# Design review: a minibinder against a probable molybdenum cofactor guanylyltransferase

The starting design was an 88-residue helical minibinder against a probable molybdenum cofactor guanylyltransferase from the Bacteroidota/Chlorobiota group.

Target sequence: MDYKNEKMNGYILAGGKSTRMGMDKGLMMLKGKAIIQHIIEQTTPLMGNVIIVSNDIEYEKFGLKVIGDIIKDIGPAGGIHAAMSDMQINRSFIVSCDMPFVTPDSIEFMLRQAEDFQITLPVHNGKVQTLFGIYSKDCLDNWAKLIEQGIVKLQEMILHFKLKKINVDNNELFNDLLFTNINDKNDYNAILKQSNYGN

Starting binder: NEYEEMRKEVKEVLKQAEKLLELAKGSEYYEDLADGVIVIWIFDLLDEMPDDDKESKKLIEKFLEKHPDVKEAFDEQYKIVEKRLKNQ

The two are predicted to dock like this:
Amino acid sequence: MDYKNEKMNGYILAGGKSTRMGMDKGLMMLKGKAIIQHIIEQTTPLMGNVIIVSNDIEYEKFGLKVIGDIIKDIGPAGGIHAAMSDMQINRSFIVSCDMPFVTPDSIEFMLRQAEDFQITLPVHNGKVQTLFGIYSKDCLDNWAKLIEQGIVKLQEMILHFKLKKINVDNNELFNDLLFTNINDKNDYNAILKQSNYGN
Amino acid sequence: NEYEEMRKEVKEVLKQAEKLLELAKGSEYYEDLADGVIVIWIFDLLDEMPDDDKESKKLIEKFLEKHPDVKEAFDEQYKIVEKRLKNQ
Repeated sequence: MDYKNEKMNGYILAGGKSTRMGMDKGLMMLKGKAIIQHIIEQTTPLMGNVIIVSNDIEYEKFGLKVIGDIIKDIGPAGGIHAAMSDMQINRSFIVSCDMPFVTPDSIEFMLRQAEDFQITLPVHNGKVQTLFGIYSKDCLDNWAKLIEQGIVKLQEMILHFKLKKINVDNNELFNDLLFTNINDKNDYNAILKQSNYGN
Repeated sequence: NEYEEMRKEVKEVLKQAEKLLELAKGSEYYEDLADGVIVIWIFDLLDEMPDDDKESKKLIEKFLEKHPDVKEAFDEQYKIVEKRLKNQ
């Protein structure tokens, strides 16, 4: 049977608190479209269904299923928990809307890496990228137990599972801009420093 | 003090933005940086600064005047943010 051709579902984590200016950053415009619309467009051709994880009903305007956190106010660990609870098949792709420079080729590369692991994530510049990769539904019970124990930092949580790490530092599909968090100016320092060094 | 720290942060962020724009000039990434990333960085600065910090606002205004494509994207986003705040 052609099991490898079955598409995963995708979950876009758009759960953030509004700034004091009153807008969720996933709804801010980038090149004339909302940030989340760019990510929807990058994921939809590769996925069976795309689901938005957010507590803000404004995301319903994009015409996709929207689910909220079941366990609230614990950051992205809650969004992943909600995605795992919603999963109908064992594995799904999870991506943050804070990383608007993801590409279909980078996503497809990750989908091809799926094997018998609970979590499959890329490693870039020595850092595991927890909000761009494959998570399985069978993590759910232990994920919830870690949350109950007060363990909610993703870098710690993922170590409790069968984790596949894929180093992508020399992969042309993954440049430094791809993994940058649009909210973290320090993520761009390496790009700036490397360019200055080349002078 | 709070105003001096804010002014230093604004100068550093705008300096980084200038370097990113120059580095990306003529590349496929320019529009993403100019219309997206840098606009969002500016909104973060405005969100952090005191409402009466005129010196920091002048630095941002000067940067936007120097970079018309960034300014155009910023002005469009600002209208959306302003409208949402009034409707709350």

Binder helix 2 ran through the middle of the site, setting V37, I40 and F43 against a nonpolar surface formed by target M21, M28 and I182. Its acids D32, D44 and D47 paired with target K31, K25 and R20. Helix 1 lay against target K185, Y188 and L192, while helix 4 covered target M21, M23 and M28.

All structures and outcomes here came from computational prediction, not from experiment. Each design was compared with the baseline, the best design up to that point.

## 1. D69→E

D69→E was predicted to be strongly favorable for binding and became the baseline. Neither acid at this helix 4 position kept in contact with the target, so local contacts did not explain the gain. The binder shifted, moving its L20 from target Y188 and L192 to F101 and T180, while binder Y29 left target L177 and hydrogen-bonded to target Q42.

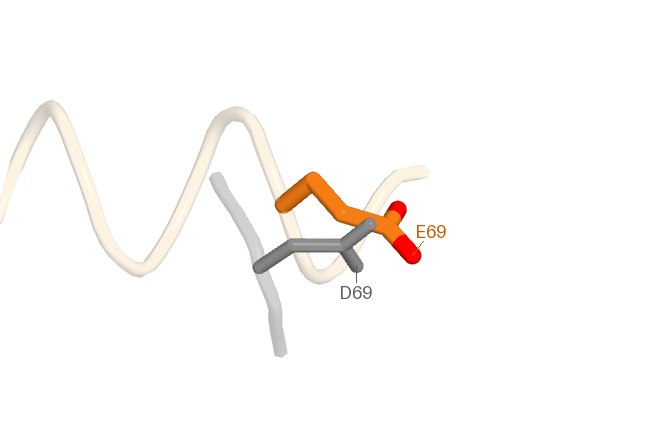
D69→E, with the old side chain gray and the new one orange; target residues, blue in other close-ups, are too distant to appear. These views use one predicted model apiece and draw its polar contacts as dashes; only those that persist from model to model count as bonds in the text.

## 2. L33→S

L33→S made the binder a looser one in the prediction. On helix 2, leucine had rested against target H38, P100 and F101. Serine added a hydrogen bond to the P100 backbone but lost H38, suggesting that a small polar group could not replace leucine's nonpolar bulk.

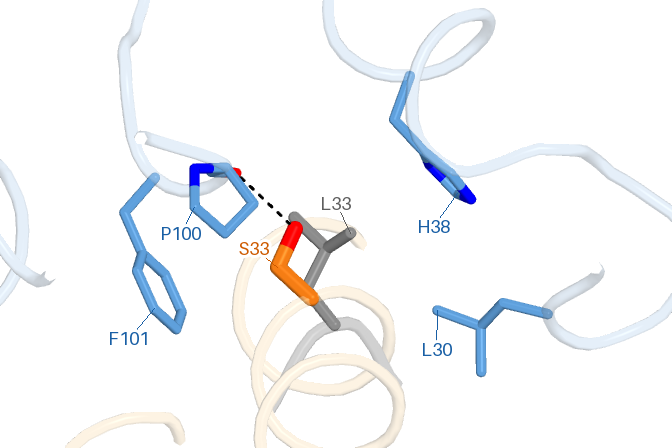
L33→S beside target L30, H38, P100 and F101.

## 3. E12→Q

The E12→Q variant was modelled as about as effective a binder as the baseline. This helix 1 glutamate only grazed target N186 and Y188, and glutamine made no lasting contact, so the charge probably mattered little.

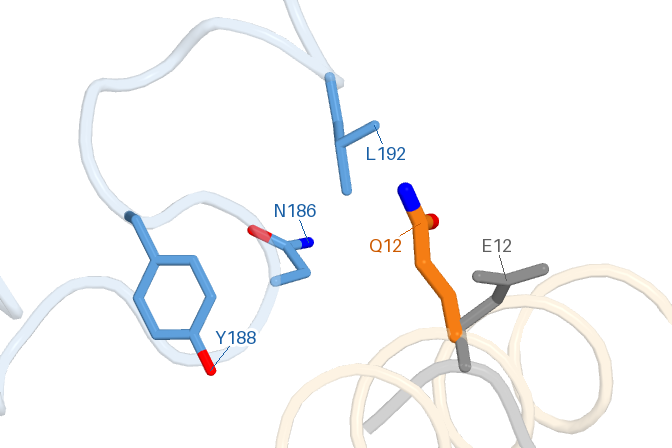
E12→Q near target N186, Y188 and L192.

## 4. L23→F

With L23→F, the computed verdict for binding was impairment. The helix 1 leucine had touched target D176 and L177; the larger ring touched N175 and L177. Binder L20 and W41 both left target T180, hinting that the extra bulk disturbed nearby packing.

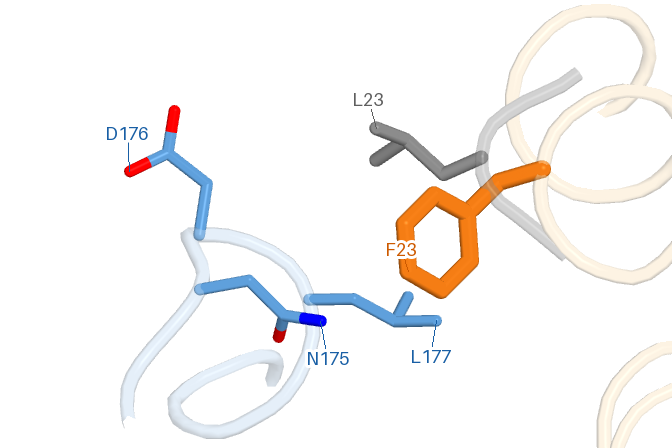
L23→F with target N175, D176 and L177.

## 5. L23→V

Under L23→V, predicted affinity went down. Valine kept target L177 and reached Q194, but binder L20 and W41 again lost target T180. Since larger and smaller replacements both fell short, leucine's shape seemed to matter beyond its hydrophobicity.

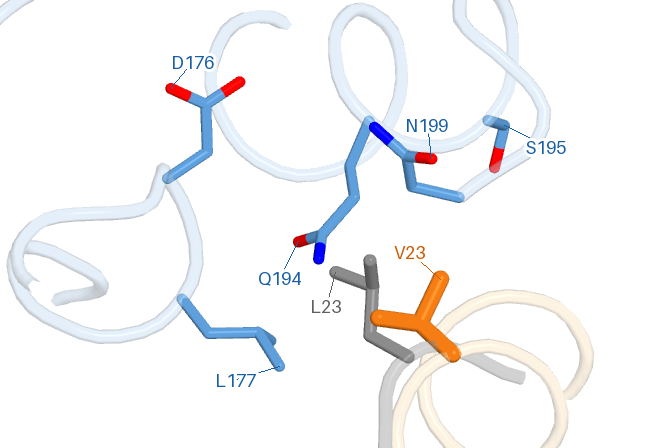
L23→V with target D176, L177 and Q194.

## 6. A34→E

A34→E was computed to be unfavorable for binding. The helix 2 alanine had only brushed target F101, whereas glutamate lay against it, and binder L20 lost target T180. Placing a charge against this nonpolar patch may have cost more than the contact returned.

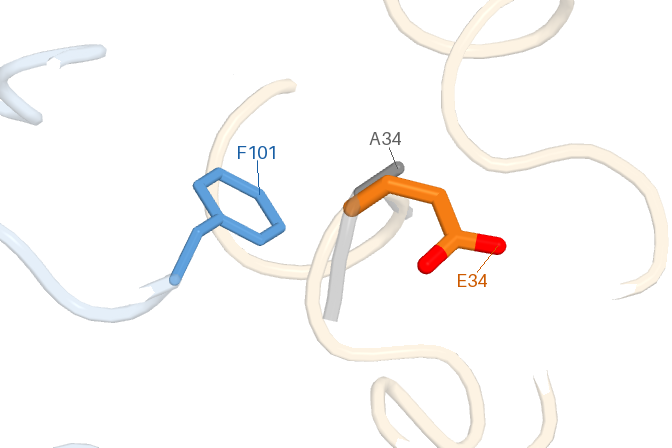
A34→E beside target F101.

## 7. D47→A

D47→A was predicted to loosen binding. Alanine still touched target R20 but could not form the aspartate's hydrogen bond to its backbone, and the binder changed position. The acid probably helped hold this end of helix 2 against the target loop.

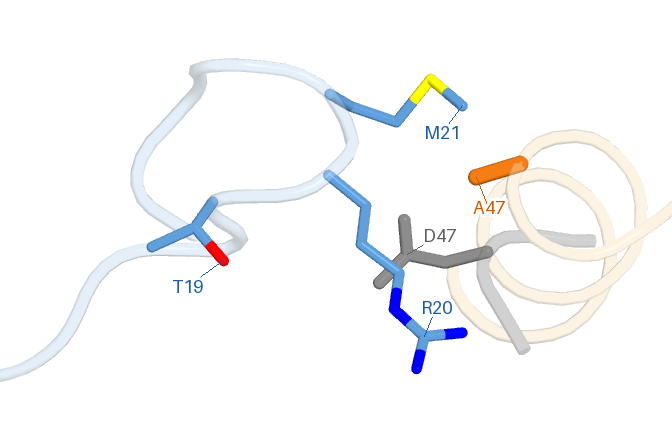
D47→A at target T19, R20 and M21.

## 8. E9→Q + L33→I + W41→L + E48→W

The variant E9→Q + L33→I + W41→L + E48→W was a far weaker binder in the model. The edits at 9 and 48 removed salt bridges to target K185, although W48 spread over target K185, Y188, N189 and L192. In a shifted pose, binder I33 kept only target F101, and L41 retained none of tryptophan's contacts around target I182. No single edit could be assigned the loss.

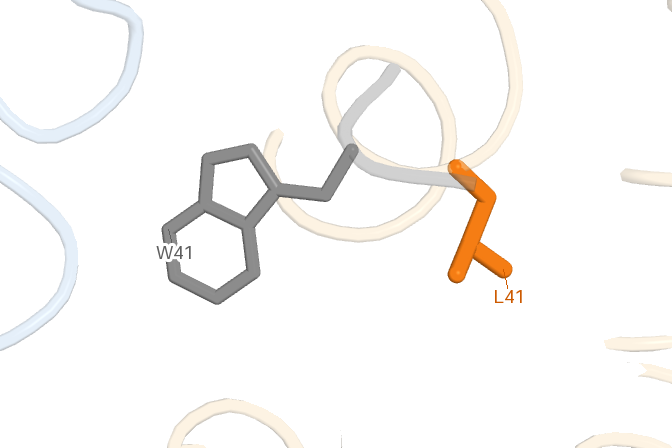
W41→L, with the old binder laid onto the new pose and no target residue near enough to draw.

## 9. W41→L

When W41→L was introduced alone, the predicted result was impaired binding. From helix 2, tryptophan had contacted target T180, D184 and K185 and hydrogen-bonded to the I182 backbone. Leucine touched only target Y188, probably because it lacks both the broad ring and its NH donor.

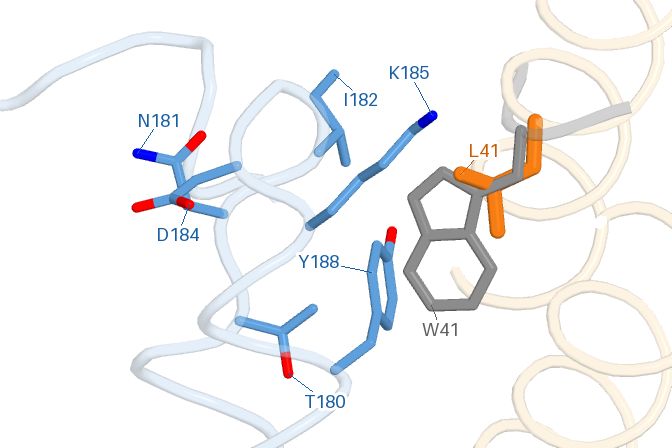
W41→L among target T180, I182, D184, K185 and Y188.

## 10. R84→Q

Under R84→Q, modelled affinity held about steady. Glutamine gave up arginine's contact with target M23 and its salt bridge to target E58, and merely skimmed target G22. These helix 4 interactions appeared dispensable.

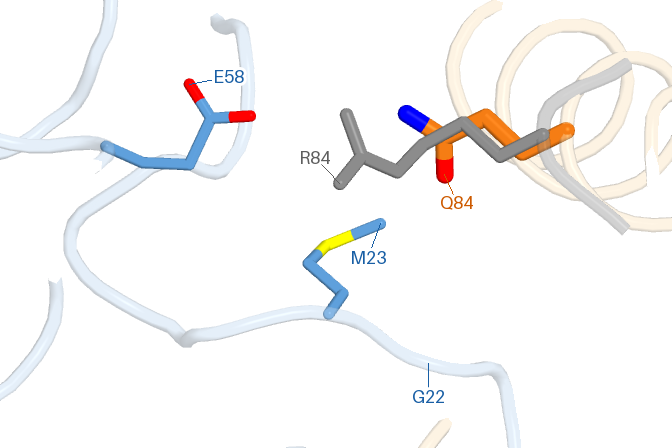
R84→Q near target G22, M23 and E58.

## 11. D44→Q

D44→Q was unfavorable for predicted binding. The helix 2 aspartate had paired with target K25 and leaned on target K185; glutamine hydrogen-bonded to target Y188 instead. A negative charge seemed better suited than a neutral amide to a place between lysines.

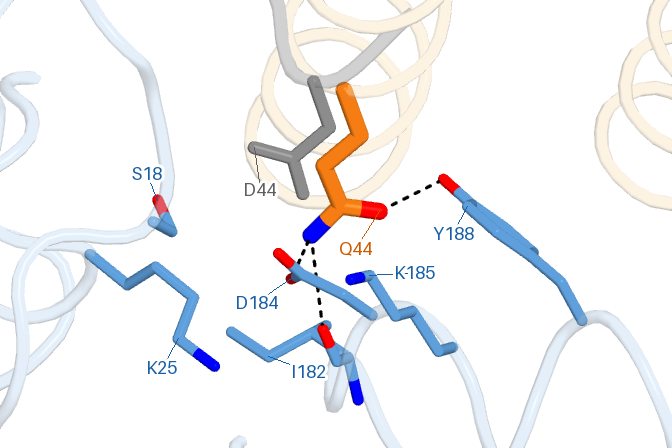
D44→Q among target K25, K185 and Y188.

## 12. L45→F

L45→F gave a much looser binder in the computation. Both side chains reached target K185 from helix 2, but the pose moved: binder L20 lost target F101, and binder L33 lost target H38. The ring may have been too bulky for the baseline's arrangement.

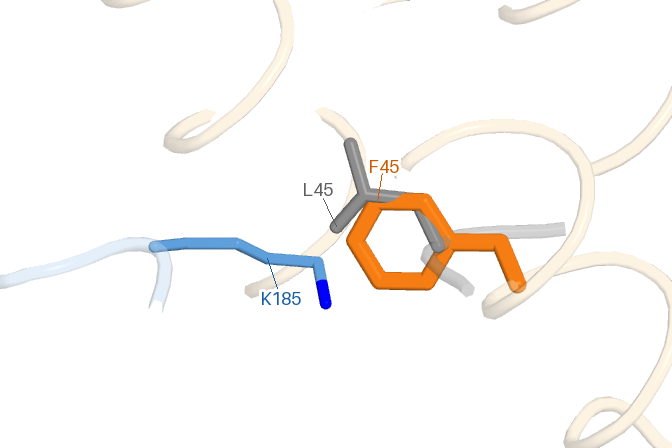
L45→F against target K185.

## 13. E12→Q + Q16→N + D32→I + Y78→E

The variant E12→Q + Q16→N + D32→I + Y78→E was predicted to be a stronger binder, and all four edits entered the baseline. On helix 1, position 16 exchanged contact with target D187 for contact with Y188 and a hydrogen bond to the K185 backbone. Binder E9 and K19 gained hydrogen bonds to target N186 and N189, respectively.

Binder I32 stayed against target K31 without the former salt bridge, while positions 12 and 78 had little or no contact. Better seating of helix 1 was a plausible cause, but the only edit tested alone, E12→Q, had been neutral.

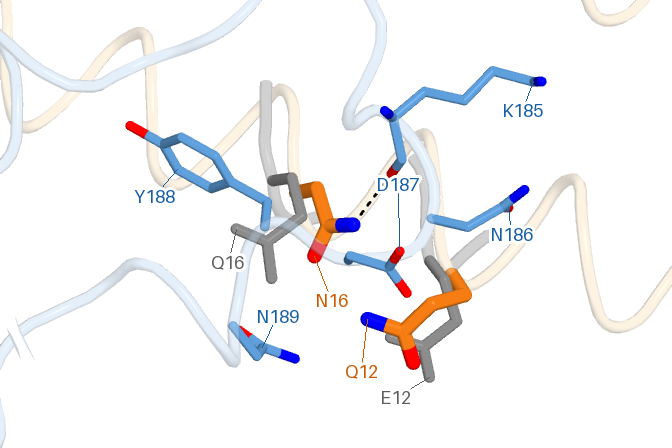
Q16→N and E12→Q along target K185, N186, D187, Y188 and N189.

## 14. E9→T + N16→K + I40→M + D47→W

For E9→T + N16→K + I40→M + D47→W, the modelled verdict was impaired binding. Binder T9 lost the salt bridge to target K185 and the hydrogen bond to N186. Binder K16 bonded to the backbone of target D184 instead of K185 and left Y188. Binder M40 added target M21, and binder W47 stayed on target T19 and R20. The helix 1 losses may have mattered, though the edits were not separated.

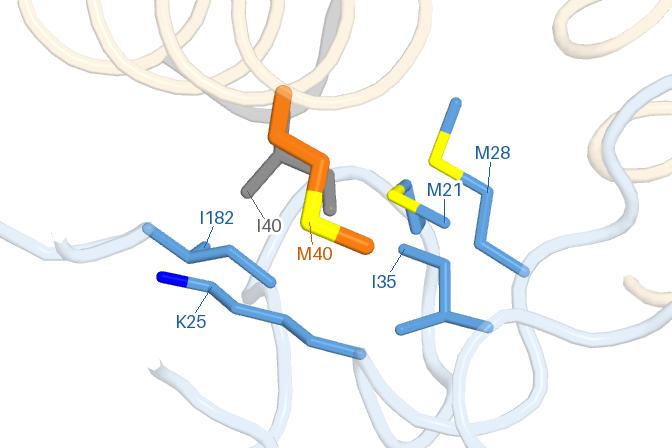
I40→M among target M21, K25, M28, I35 and I182.

## 15. N16→L + L20→V + E76→K + Q77→E

Under N16→L + L20→V + E76→K + Q77→E, computed affinity fell sharply. Binder L16 covered more of the target but lost the hydrogen bond to the target K185 backbone, and the shorter V20 no longer reached target F101 or T180. On helix 4, K76 made no lasting contact, while E77 kept target M28 and bonded to the M29 backbone. The losses again pointed toward helix 1, without singling out an edit.

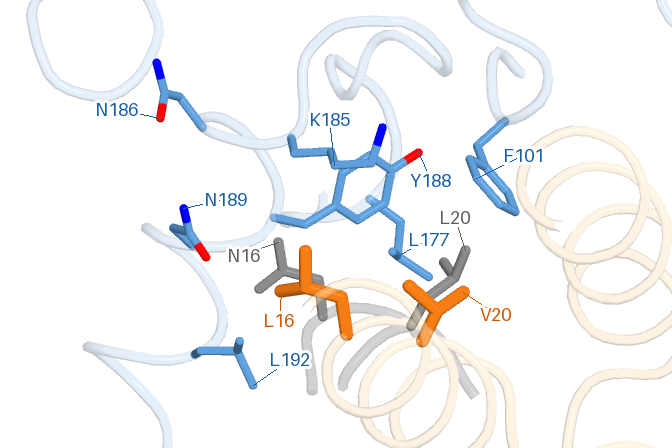
N16→L and L20→V with target F101, K185, Y188, N189 and L192.

## 16. Y29→D

Y29→D was modelled as favorable for binding and was carried into the baseline. The helix 2 tyrosine had hydrogen-bonded to target Q42, whereas aspartate had no stable partner, so its own contacts did not explain the gain. Neighbours may have settled better: binder L23 gained target L177 and binder I32 gained target L30, although helix 4 lost contacts with target M23 and M29.

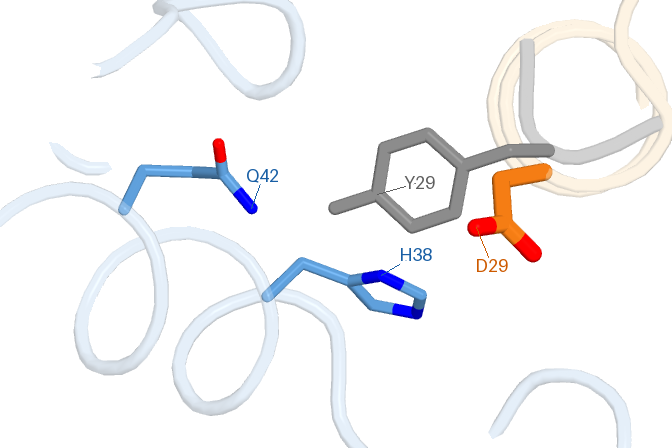
Y29→D near target H38 and Q42.

## 17. E9→K + V13→D + I32→V + V37→H

E9→K + V13→D + I32→V + V37→H was predicted to make the binder far looser. Binder K9 put a positive charge beside target K185, which formed a salt bridge with binder D13. The smaller V32 lost target L30, and binder position 37 moved from target F101 and I182 to D98 and P100. Charge repulsion and lost nonpolar packing could both have contributed.

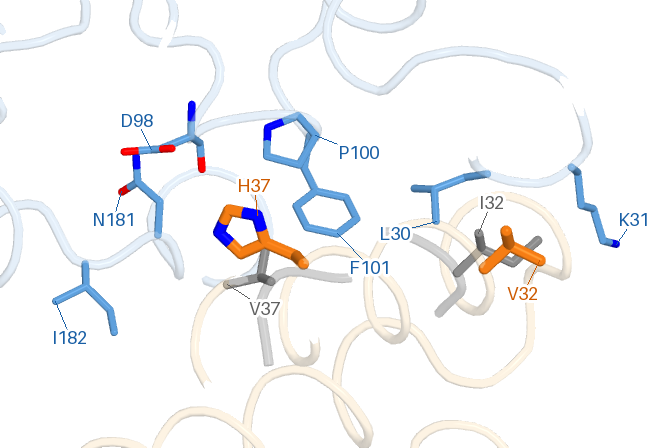
V37→H and I32→V with target L30, K31, D98, P100, F101 and I182.

## 18. K83→E

The K83→E variant was expected to bind about as well as the baseline and was not kept. Neither side chain engaged the target from this helix 4 position, which probably explains why the charge reversal was tolerated.

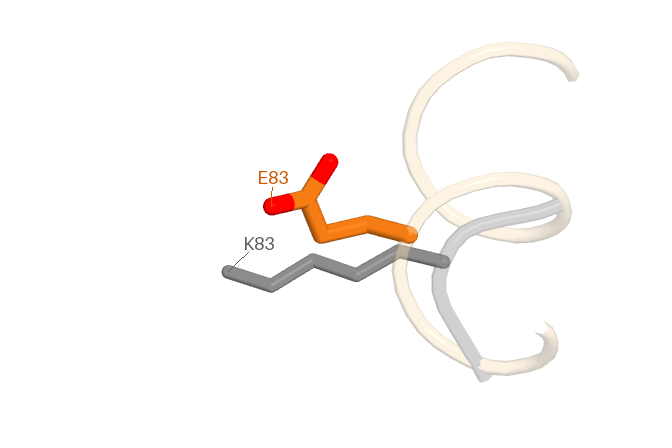
K83→E, with no target residue close enough to draw.

## The best design and what the target wants

Design 16 was the best overall, with a confidently modelled interface and far better predicted binding than the start. It carried E12→Q + Q16→N + Y29→D + D32→I + D69→E + Y78→E.

Final binder: NEYEEMRKEVKQVLKNAEKLLELAKGSEDYEILADGVIVIWIFDLLDEMPDDDKESKKLIEKFLEKHPEVKEAFDEQEKIVEKRLKNQ

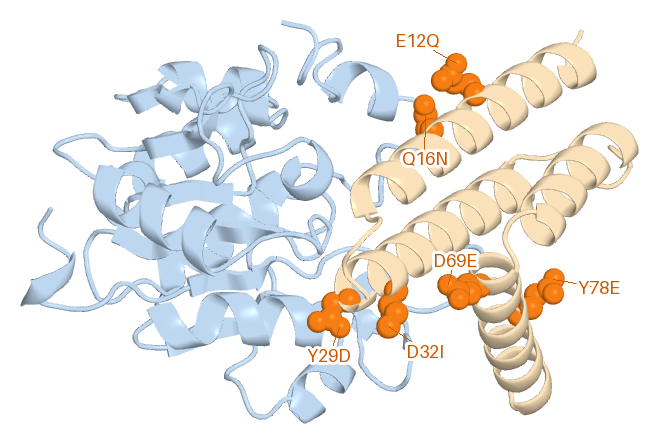
The final complex, with the target pale blue, the binder pale orange and side chains changed from the start as orange spheres.

The predictions favored a closely fitted nonpolar centre: binder L20, L33 and V37 on target F101, binder I40 on target M28 and I182, and binder L23 on target L177. Many designs with weaker predicted binding lost the contact between binder L20 and target T180. At binder position 41, tryptophan offered both breadth and a hydrogen bond to the target backbone.

Around that centre, the predictions favored binder acids near basic residues: D44 at target K25, D47 at target R20 and, on evidence from combined edits only, E9 and E48 at target K185. Support for binder N16 and I32 was also indirect. Binder E69 and D29 each helped without steady target contact, while positions 12, 83 and 84 tolerated the edits tried.

The binder changes the predictions argued against were phenylalanine at 23 or 45, smaller side chains at 23, 33 or 41, glutamate at 34, and removal of the acid at 44 or 47.